Antibody Fv variants against bacterial aspartate 1-decarboxylase

Target, aspartate 1-decarboxylase: MLSVFLKAKLHHLTVTAAELNYQGSLTLDPDFMEMVGLRQFEKILVANLENGERFETYAIAGHRGSKVCCLNGATAHKGAVGDRVIVFSFCMLDEAEIESHQPRIAVFGDANAVIRRSPI

Starting Fv, with VH and VL each numbered sequentially: VH: EVQLVQSGAEVKKPGESLKISCKGSGYTFTPYYFGWVRQMPGKGLEWMGMIHSFFGDTYYSEKFKVQVTISADKSISTAYLQWSSLKASDTAMYYCARAFAAGSGYYDYWGQGTLVTVSS VL: DIVMTQTPLSLSVTPGQPASISCRSSQSLVDDYGNKYLHWYLQKPGQSPQLLIYEVSKRFSGVPDRFSGSGSGTDFTLKISRVEAEDVGVYYCMQTIGKSYTFGQGTKVEIK

Backbone model:
Amino acid sequence: MLSVFLKAKLHHLTVTAAELNYQGSLTLDPDFMEMVGLRQFEKILVANLENGERFETYAIAGHRGSKVCCLNGATAHKGAVGDRVIVFSFCMLDEAEIESHQPRIAVFGDANAVIRRSPI
Amino acid sequence: EVQLVQSGAEVKKPGESLKISCKGSGYTFTPYYFGWVRQMPGKGLEWMGMIHSFFGDTYYSEKFKVQVTISADKSISTAYLQWSSLKASDTAMYYCARAFAAGSGYYDYWGQGTLVTVSS
Amino acid sequence: DIVMTQTPLSLSVTPGQPASISCRSSQSLVDDYGNKYLHWYLQKPGQSPQLLIYEVSKRFSGVPDRFSGSGSGTDFTLKISRVEAEDVGVYYCMQTIGKSYTFGQGTKVEIK
């Protein structure tokens, strides 16, 4: 039996750009993605703290060190520059994997500076 | 229509301070990086640095990082380049240019340039 | 800093003939995800620089299709299939992968 568990979370990222003329995706700084083990093209859930929108899309790796979080295509209707979002990814675990599973989480502050990570 | 309009030409003496501007219009000023590029008379282009229009983070070429200050005021869609004490060797044309913050860093639109002349 | 080396530094071309400009970088301008960070600009006499090609091979809006870019890793080329009088100016490559951006020295293109 497989159950769905949190794999990765980017908590309180600030949206840095919105681009309507692209396919629906979320562009993220690869430094952020790597902190939590998120891969390019991985399916993600995004929750917008400022407007309450929740939507699914996929992650695209942007420019390393840019601190980018860009709403592309149709997702650009789901938020604005300056909005805080939470990005989740999930995995499917067998019963044998559950006990050892640790989701990877990064928490962001002003200007997308990393405040803390878990596990460290 | 996207426009970057720079402040007018300056004639200064060594030791004087200067702040030149680049005002963006025809688009949402954030979320772009604004870069400053120097061209000495008869010479090529030199990247000086840039600023993230939303976060205010600055990035400098090692050559220029102690010589100039880059700033922005997003409420008036304007980026600035500033010297505290000009030298004759600062005589050059100065361009501003913008790059989409979620992009690969290319400058899609450029200002008309500001000629700075520093002489006794 | 990433060093960008252009060759030739000066080019004199008969109208209607092809031109080719080389740009070499001291480090790869393609990241682990395949993102490309090499761009080409033209500065016509008395004008601001203008974008021609971004991300190695993508033409910017309004740029004629006689301009093309190619390359990989550290070696890049800008080609003009038929040079016209309006193509006169100085061509620059630029890298944006590094913390500091850098330009090549420029290639002056003239009509003979």
């Amino acid at each position: 039996m497989l159950s769905v568990f949190l794999k990765a979370k980017l908590h309180h990222l600030t949206v840095t750009a919105a681009e309507l003329n692209y396919q629906g995706s979320l562009t993220l700084d690869p430094d952020f993605m790597e902190m939590v083990g998120l891969r390019q093209f991985e399916k993600i859930l995004v929750a917008n703290l400022e407007n309450g929108e929740r939507f699914e899309t996929y992650a695209i790796a942007g420019h390393r060190g840019s601190k980018v979080c860009c709403l592309n295509g149709a997702t650009a209707h789901k938020g604005a520059v300056g909005d805080r979002v939470i990005v989740f990814s999930f995995c499917m675990l067998d019963e044998a994997e559950i006990e050892s599973h640790q989701p990877r989480i990064a928490v962001f502050g002003d200007a997308n500076a990393v405040i803390r990570r878990s596990p460290i | 229509e996207v426009q970057l309009v720079q402040s007018g030409a300056e004639v200064k003496k060594p030791g004087e301070s200067l702040k030149i501007s680049c005002k963006g219009s025809g688009y949402t000023f954030t979320p772009y990086y604004f870069g400053w590029v120097r061209q000495m008379p008869g010479k090529g282009l030199e990247w000086m640095g840039m600023i993230h229009s939303f976060f205010g983070d600055t990035y400098y070429s090692e050559k220029f990082k102690v010589q100039v200050t880059i700033s922005a005021d997003k409420s008036i869609s304007t980026a600035y380049l500033q010297w505290s004490s000009l030298k004759a060797s600062d005589t050059a044309m100065y361009y501003c240019a913008r790059a989409f913050a979620a992009g690969s860093g290319y400058y899609d639109y450029w200002g008309q340039g500001t000629l700075v002349t520093v002489s006794s | 800093d990433i060093v960008m080396t252009q060759t030739p530094l000066s080019l004199s071309v008969t109208p209607g003939q092809p031109a080719s400009i080389s740009c070499r970088s001291s480090q790869s301008l393609v990241d682990d995800y395949g993102n490309k960070y090499l761009h080409w600009y033209l500065q016509k006499p008395g004008q601001s620089p203008q974008l021609l090609i971004y991300e190695v091979s993508k033409r910017f809006s309004g740029v004629p299709d006689r301009f093309s870019g190619s390359g990989s890793g550290t070696d890049f080329t800008l080609k003009i299939s038929r040079v016209e009088a309006e193509d006169v100016g100085v061509y620059y490559c630029m890298q944006t992968i590094g913390k500091s951006y850098t330009f090549g020295q420029g290639t002056k293109v003239e009509i003979k």

The structures and binding effects described here may be plausible, but all are computed and none is measured.

Variant 1. Mutant VH P31M/F54Y with VL Y33V; predicted target binding is greatly diminished. In the starting design, VH P31 rests on target T16, A17 and V81, and VH F54 on target T14, V81 and G82. VL Y33 lies against target P30, Q40 and A61 and hydrogen-bonds to E34. Valine has neither the ring nor the hydroxyl for that role, but the variant cannot be placed reliably, and any of the changes could be responsible.

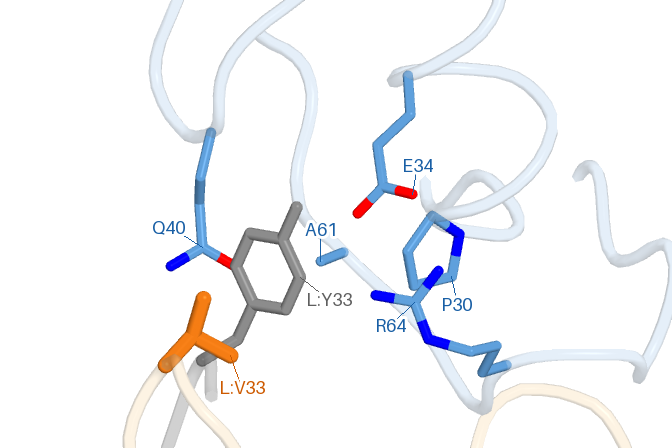
VL Y33V, with the old side chain gray, the new one orange, and target P30, E34, Q40, A61 and R64 blue. Throughout, dashed lines are the polar contacts of just the one model drawn; the text follows the consensus of the predictions, so the two can differ.

Variant 2. Predicted binding verdict for VH D57N with VL Y33H/N35E: much worsened. VH D57 forms a salt bridge with target K67, which neutral asparagine cannot keep. VL N35 hydrogen-bonds to the backbone of target A61, and glutamate lacks its donor group. Histidine at VL 33 may also fall short of target E34. With no dependable model of the complex, these remain inferences.

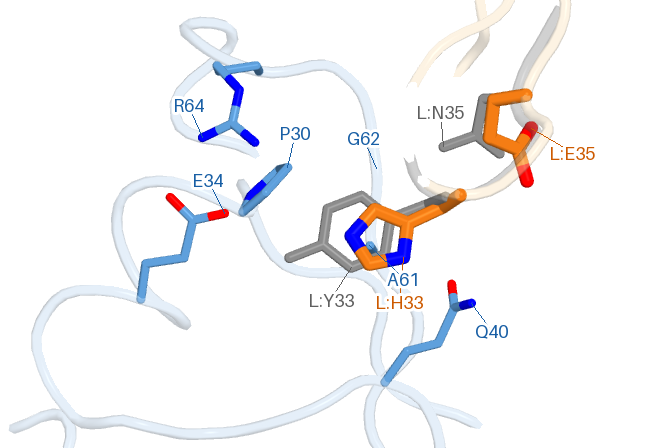
VL Y33H/N35E, laid onto the earlier design's pose, near target P30, E34, Q40 and A61.

Variant 3. So, VH P31S/F100N with VL Y37L versus the working design: the variant is predicted to bind far more weakly. Beforehand, VH F100 in CDR-H3 covers target A17, E19 and C70, and VL Y37 in CDR-L1 leans on target H63. Losing both aromatic rings and the proline plausibly removes too much packing surface, although the new arrangement is uncertain.

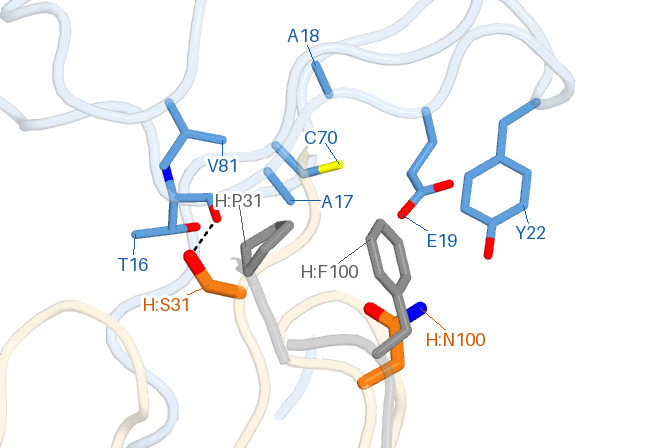
VH P31S/F100N beside target T16, A17, E19, C70 and V81.

Variant 4. Carrying VH P31Y/F54M/F100T, the modelled complex appears about as stable as the working design, which stays unchanged. VH Y31 and M54 each pack only on target V81, and VH T100 just grazes target E19. Elsewhere, VH F55 loses target N112, while VL I97 gains a backbone hydrogen bond to target H63. That bond might offset the thinner packing, but the contacts do not fully explain the tie.

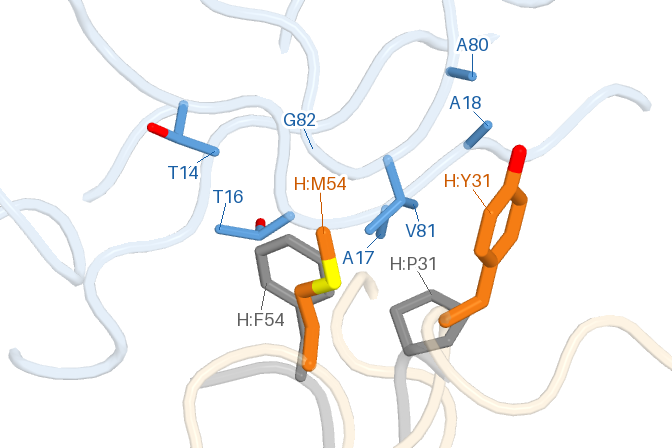
VH P31Y/F54M near target T14, T16, A17, V81 and G82.

Variant 5. Benchmarked against the working design, VL Y37N/T96L/I97Y ranks far lower for predicted binding. All three positions adjoin target H63: VL Y37 packs against it, VL T96 makes a backbone hydrogen bond to it, and VL I97 brushes it. No trustworthy pose emerges. Removing the CDR-L1 ring while enlarging two CDR-L3 residues may distort the space that holds this histidine.

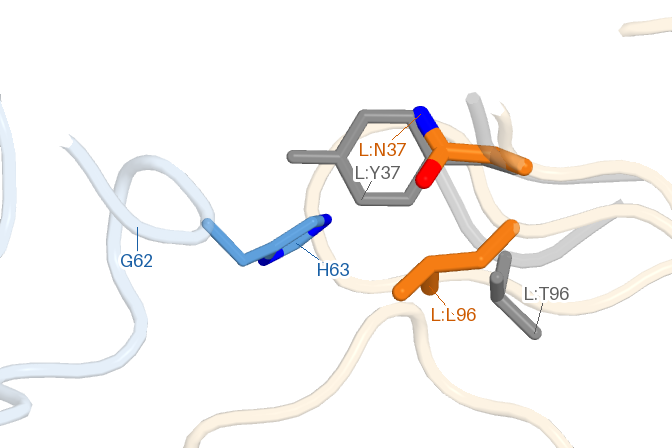
VL Y37N/T96L with target G62 and H63.

Variant 6. With VH P31I/F55N/G103Q present, the binder's hold on the target is expected to stay about the same, and the changes are not kept. VH I31 retains proline's contacts with target T16, A17 and V81. VH F55 packs on target T14, T16, A111 and N112, whereas asparagine only skims K67 and A111. VH Q103 adds a faint contact with target Y22 to glycine's with H63. Why the lost ring costs so little is unclear.

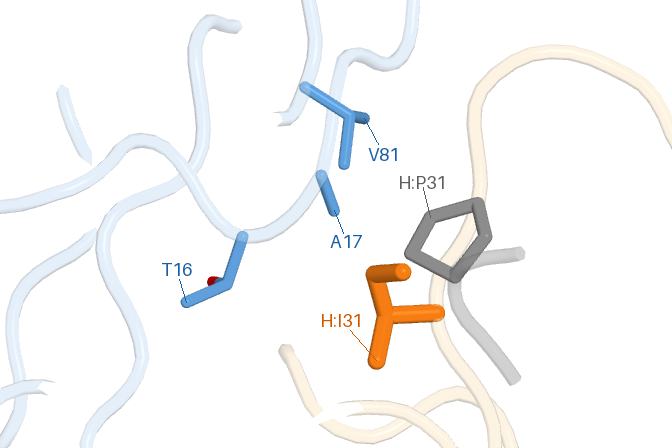
VH P31I against target T16, A17 and V81.

Variant 7. Mutant VH A102I; computed target binding is sharply diminished. This CDR-H3 alanine sets its methyl group against target C70. The isoleucine variant has no well-defined placement, but the loss belongs to this single change. A larger, β-branched side chain probably cannot fit without shifting the loop.

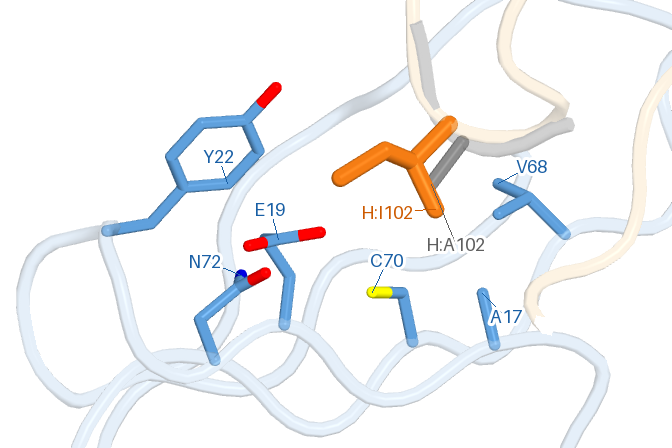
VH A102I among target E19, Y22, V68 and C70.

Variant 8. Predicted binding verdict for VH Y33Q/F55W/A102W: greatly worsened. The changes replace VH Y33, which hydrogen-bonds to the backbone of target S66, and enlarge VH F55 and A102, both already packed against the target. The resulting geometry is unresolved. Given variant 7, crowding near target C70 is a reasonable suspicion, though it is not isolated here.

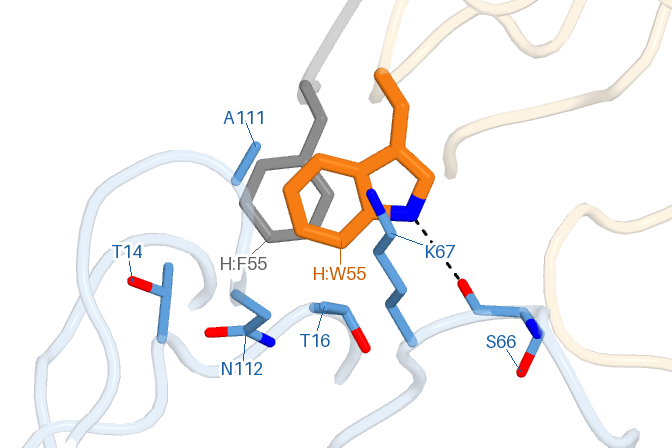
VH F55W near target T14, T16, K67, A111 and N112.

Variant 9. So, VL Y37F versus the working design: the variant is predicted to bind tighter, and it becomes the working design. The ring packs on target H63 both before and after, so the contacts alone do not explain the gain. One possibility is that tyrosine buries a hydroxyl without a good partner, a desolvation cost that phenylalanine avoids.

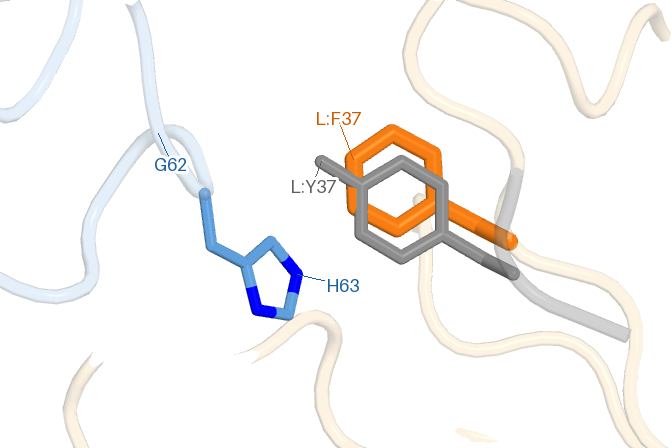
VL Y37F beside target G62 and H63.

Variant 10. Carrying VH S104R, the modelled complex appears less stable than the working design. The CDR-H3 serine makes only glancing contact with target H63. Arginine extends loosely to target A61 and G62 as well but finds no salt bridge, so its charge and flexibility may be costs with little return.

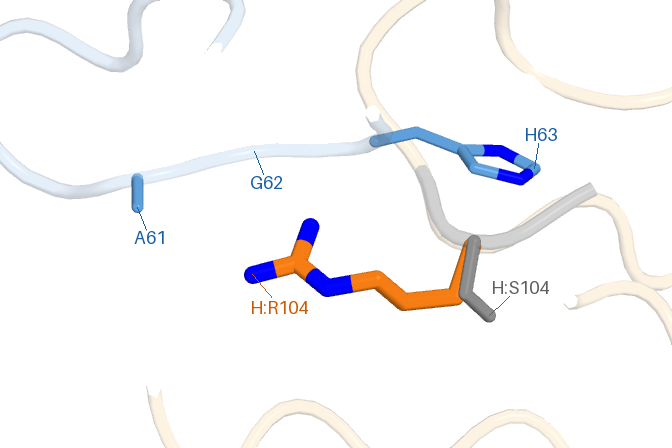
VH S104R near target A61, G62 and H63.

Variant 11. Benchmarked against the working design, VH S104T ranks about equally for predicted binding, and serine stays. Threonine likewise just grazes target H63. Taken with the arginine result, this suggests that a small neutral residue suffices here and an extra methyl group adds nothing useful.

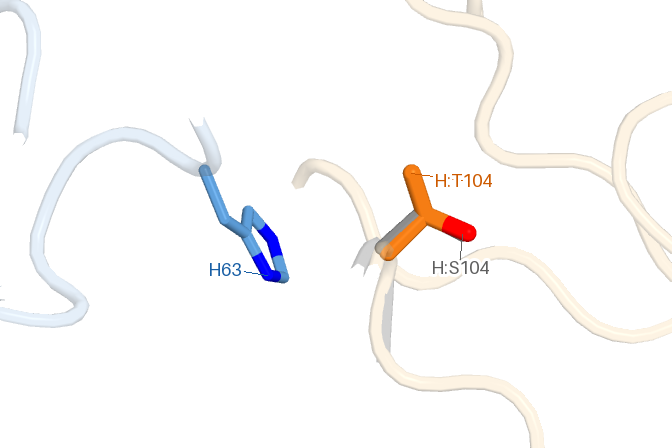
VH S104T next to target H63.

Variant 12. With VH T30V/T58S/A102I present, the binder's hold is expected to loosen greatly. In the working design, VH T30 scarcely reaches target V81, and VH T58 has no persistent target contact. The variant yields no reliable structure to compare. The isoleucine near target C70 is the likeliest cause, since it produces a large loss alone in variant 7.

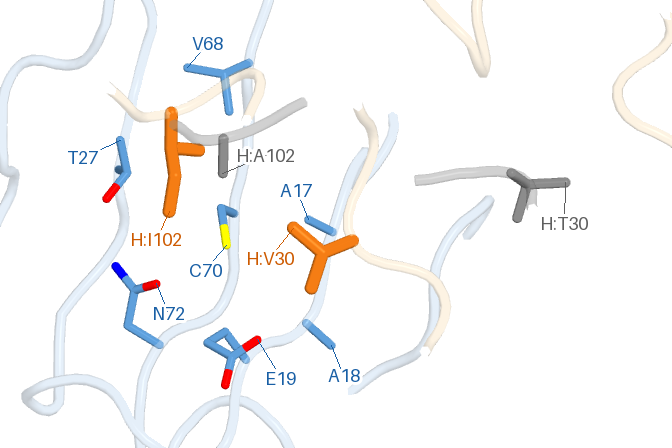
VH T30V/A102I with target A17, E19, T27, V68 and C70.

Variant 13. Mutant VH T30M with VL Y33H/I97V; predicted target binding is strongly diminished. VH T30 and VL I97 make only marginal contacts, whereas VL Y33 supplies packing and the hydrogen bond to target E34. The new pose is uncertain. As in variants 1 and 2, replacing this tyrosine accompanies a large loss, which implicates it without isolating it.

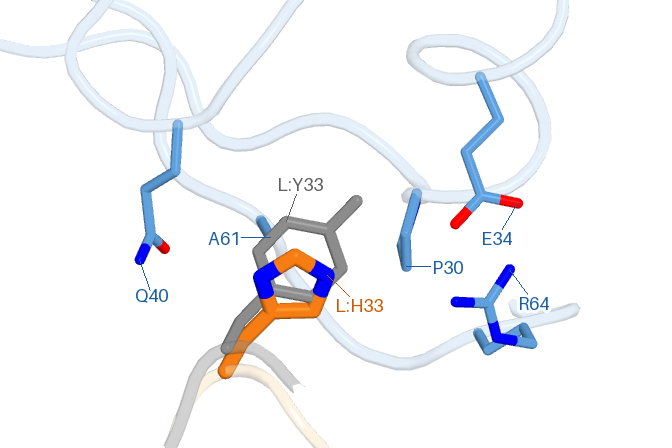
VL Y33H among target P30, E34, Q40, A61 and R64.

Variant 14. Predicted binding verdict for VH Y33T/F54L/G103T: improved, and all three changes are carried forward. VH T33 gives up the hydrogen bond to the target S66 backbone and makes no lasting contact. At VH 54, packing shifts from target V81 and G82 to T16 and V81, whose methyl groups may suit leucine. VH T103 lightly meets target Y22 as well as H63. The hydrogen bond seems dispensable in this combination, but the gain cannot be assigned to one change.

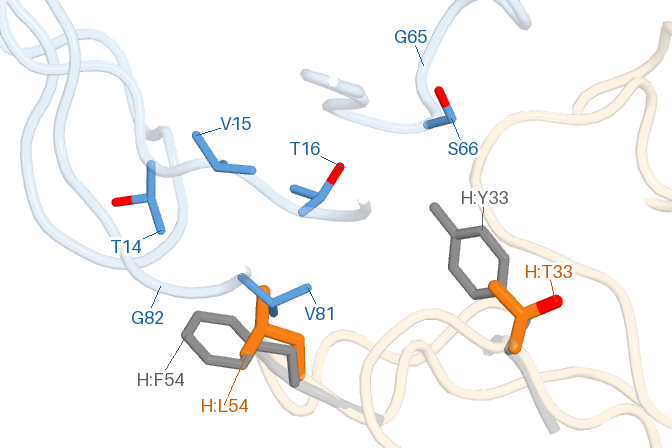
VH Y33T/F54L near target T16, S66, V81 and G82.

Variant 15. So, VH A101V/A102I/T103Q versus the working design: the variant is predicted to bind more weakly. VH V101 brushes target T16, A17 and H63 in addition to alanine's S66 and V68. VH I102 spreads from target C70 onto Y22, T27 and V68, and VH Q103 hydrogen-bonds to target Y22. VH H52 also gains packing on target S66, and VH Y59 a hydrogen bond to the target G65 backbone. These added contacts do not explain the loss, though strain from the isoleucine would agree with variant 7.

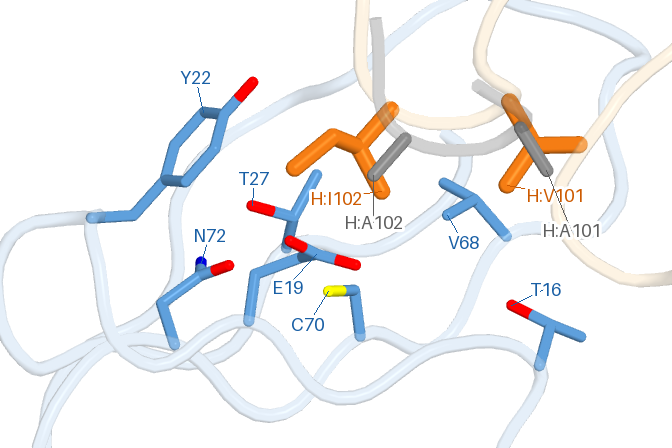
VH A101V/A102I with target T16, Y22, T27, V68 and C70.

Variant 16. Carrying VH A101V/T103Q/Y106F, the modelled complex appears more stable than the working design, and all three changes are adopted. Where alanine made only light contact, VH V101 packs on target T16 and V68. VH Q103, longer than threonine, both hydrogen-bonds to target Y22 and lies against it. VH 106 has no consistent target contact before or after. The contrast with variant 15 suggests that valine and glutamine help when VH A102 stays small, although VH Y106F could contribute indirectly.

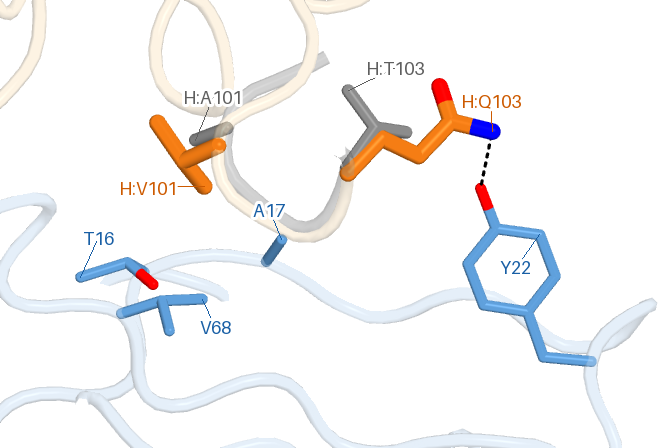
VH A101V/T103Q beside target T16, A17, Y22 and V68.

Variant 17. Benchmarked against the working design, VH P31S/F100N/A102I ranks far lower for predicted binding. VH P31 packs on target A17, and VH F100 on target A17, E19 and Y22, but their polar replacements make only faint contacts. VH I102 reaches beyond target C70 to E19, Y22 and V68, while VH V101 loses its packing on target T16 and V68. The isoleucine may be displacing its neighbour. A new hydrogen bond from VH Y59 to the target G65 backbone does not make up the difference.

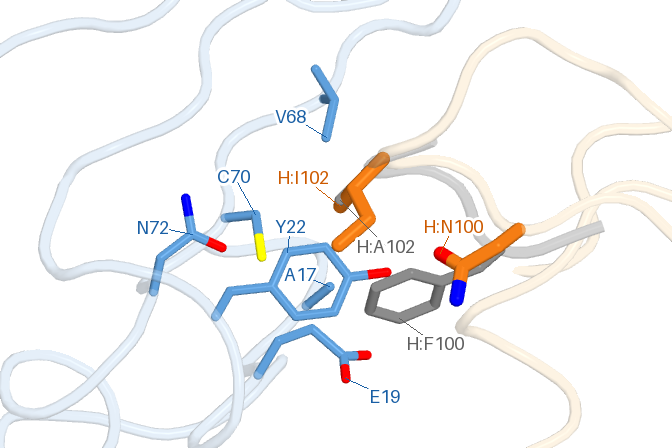
VH F100N/A102I near target A17, E19, Y22, V68 and C70.

The best design overall is variant 16, which carries VH Y33T/F54L/A101V/G103Q/Y106F and VL Y37F relative to the start. Its predicted binding is far better than that of the starting Fv, and its interface is modelled with confidence.

Final Fv: VH: EVQLVQSGAEVKKPGESLKISCKGSGYTFTPYTFGWVRQMPGKGLEWMGMIHSLFGDTYYSEKFKVQVTISADKSISTAYLQWSSLKASDTAMYYCARAFVAQSGFYDYWGQGTLVTVSS VL: DIVMTQTPLSLSVTPGQPASISCRSSQSLVDDYGNKFLHWYLQKPGQSPQLLIYEVSKRFSGVPDRFSGSGSGTDFTLKISRVEAEDVGVYYCMQTIGKSYTFGQGTKVEIK

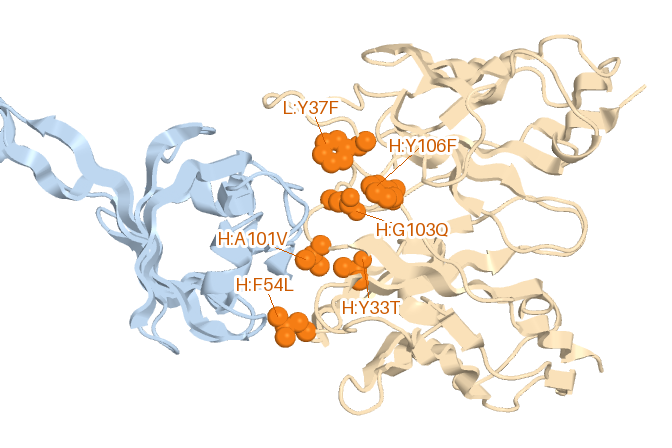
The whole final complex, with the target pale blue, the binder pale orange, and side chains that differ from the start as orange spheres.

The predictions favor a closely fitted CDR-H3. In the best combination, VH F100 lays a ring over target A17, E19 and Y22, VH V101 offers a compact hydrophobic group to target T16 and V68, VH A102 stays small against target C70, and VH Q103 extends an amide to target Y22. Nearby, nonpolar VH P31, L54 and F55 cover the patch around target T14, T16, A17 and V81, and acidic VH D57 pairs with target K67. VH 31, 54, 55 and 100 allow some latitude, since each is replaced in a combination that holds level.

On VL, the predictions favor tyrosine at 33 for packing and for its hydrogen bond to target E34, asparagine at 35 for the target A61 backbone, and phenylalanine over tyrosine at 37. That ring joins VL Y101 and the backbone hydrogen bond of VL T96 around target H63.

The clearest things to avoid are bulk at VH 102, isoleucine in particular, and arginine at VH 104. Replacing VL Y33 or removing the ring at VL 37 also looks unfavorable, though that evidence comes only from combined changes. A larger side chain can touch more of this target and still lower predicted binding.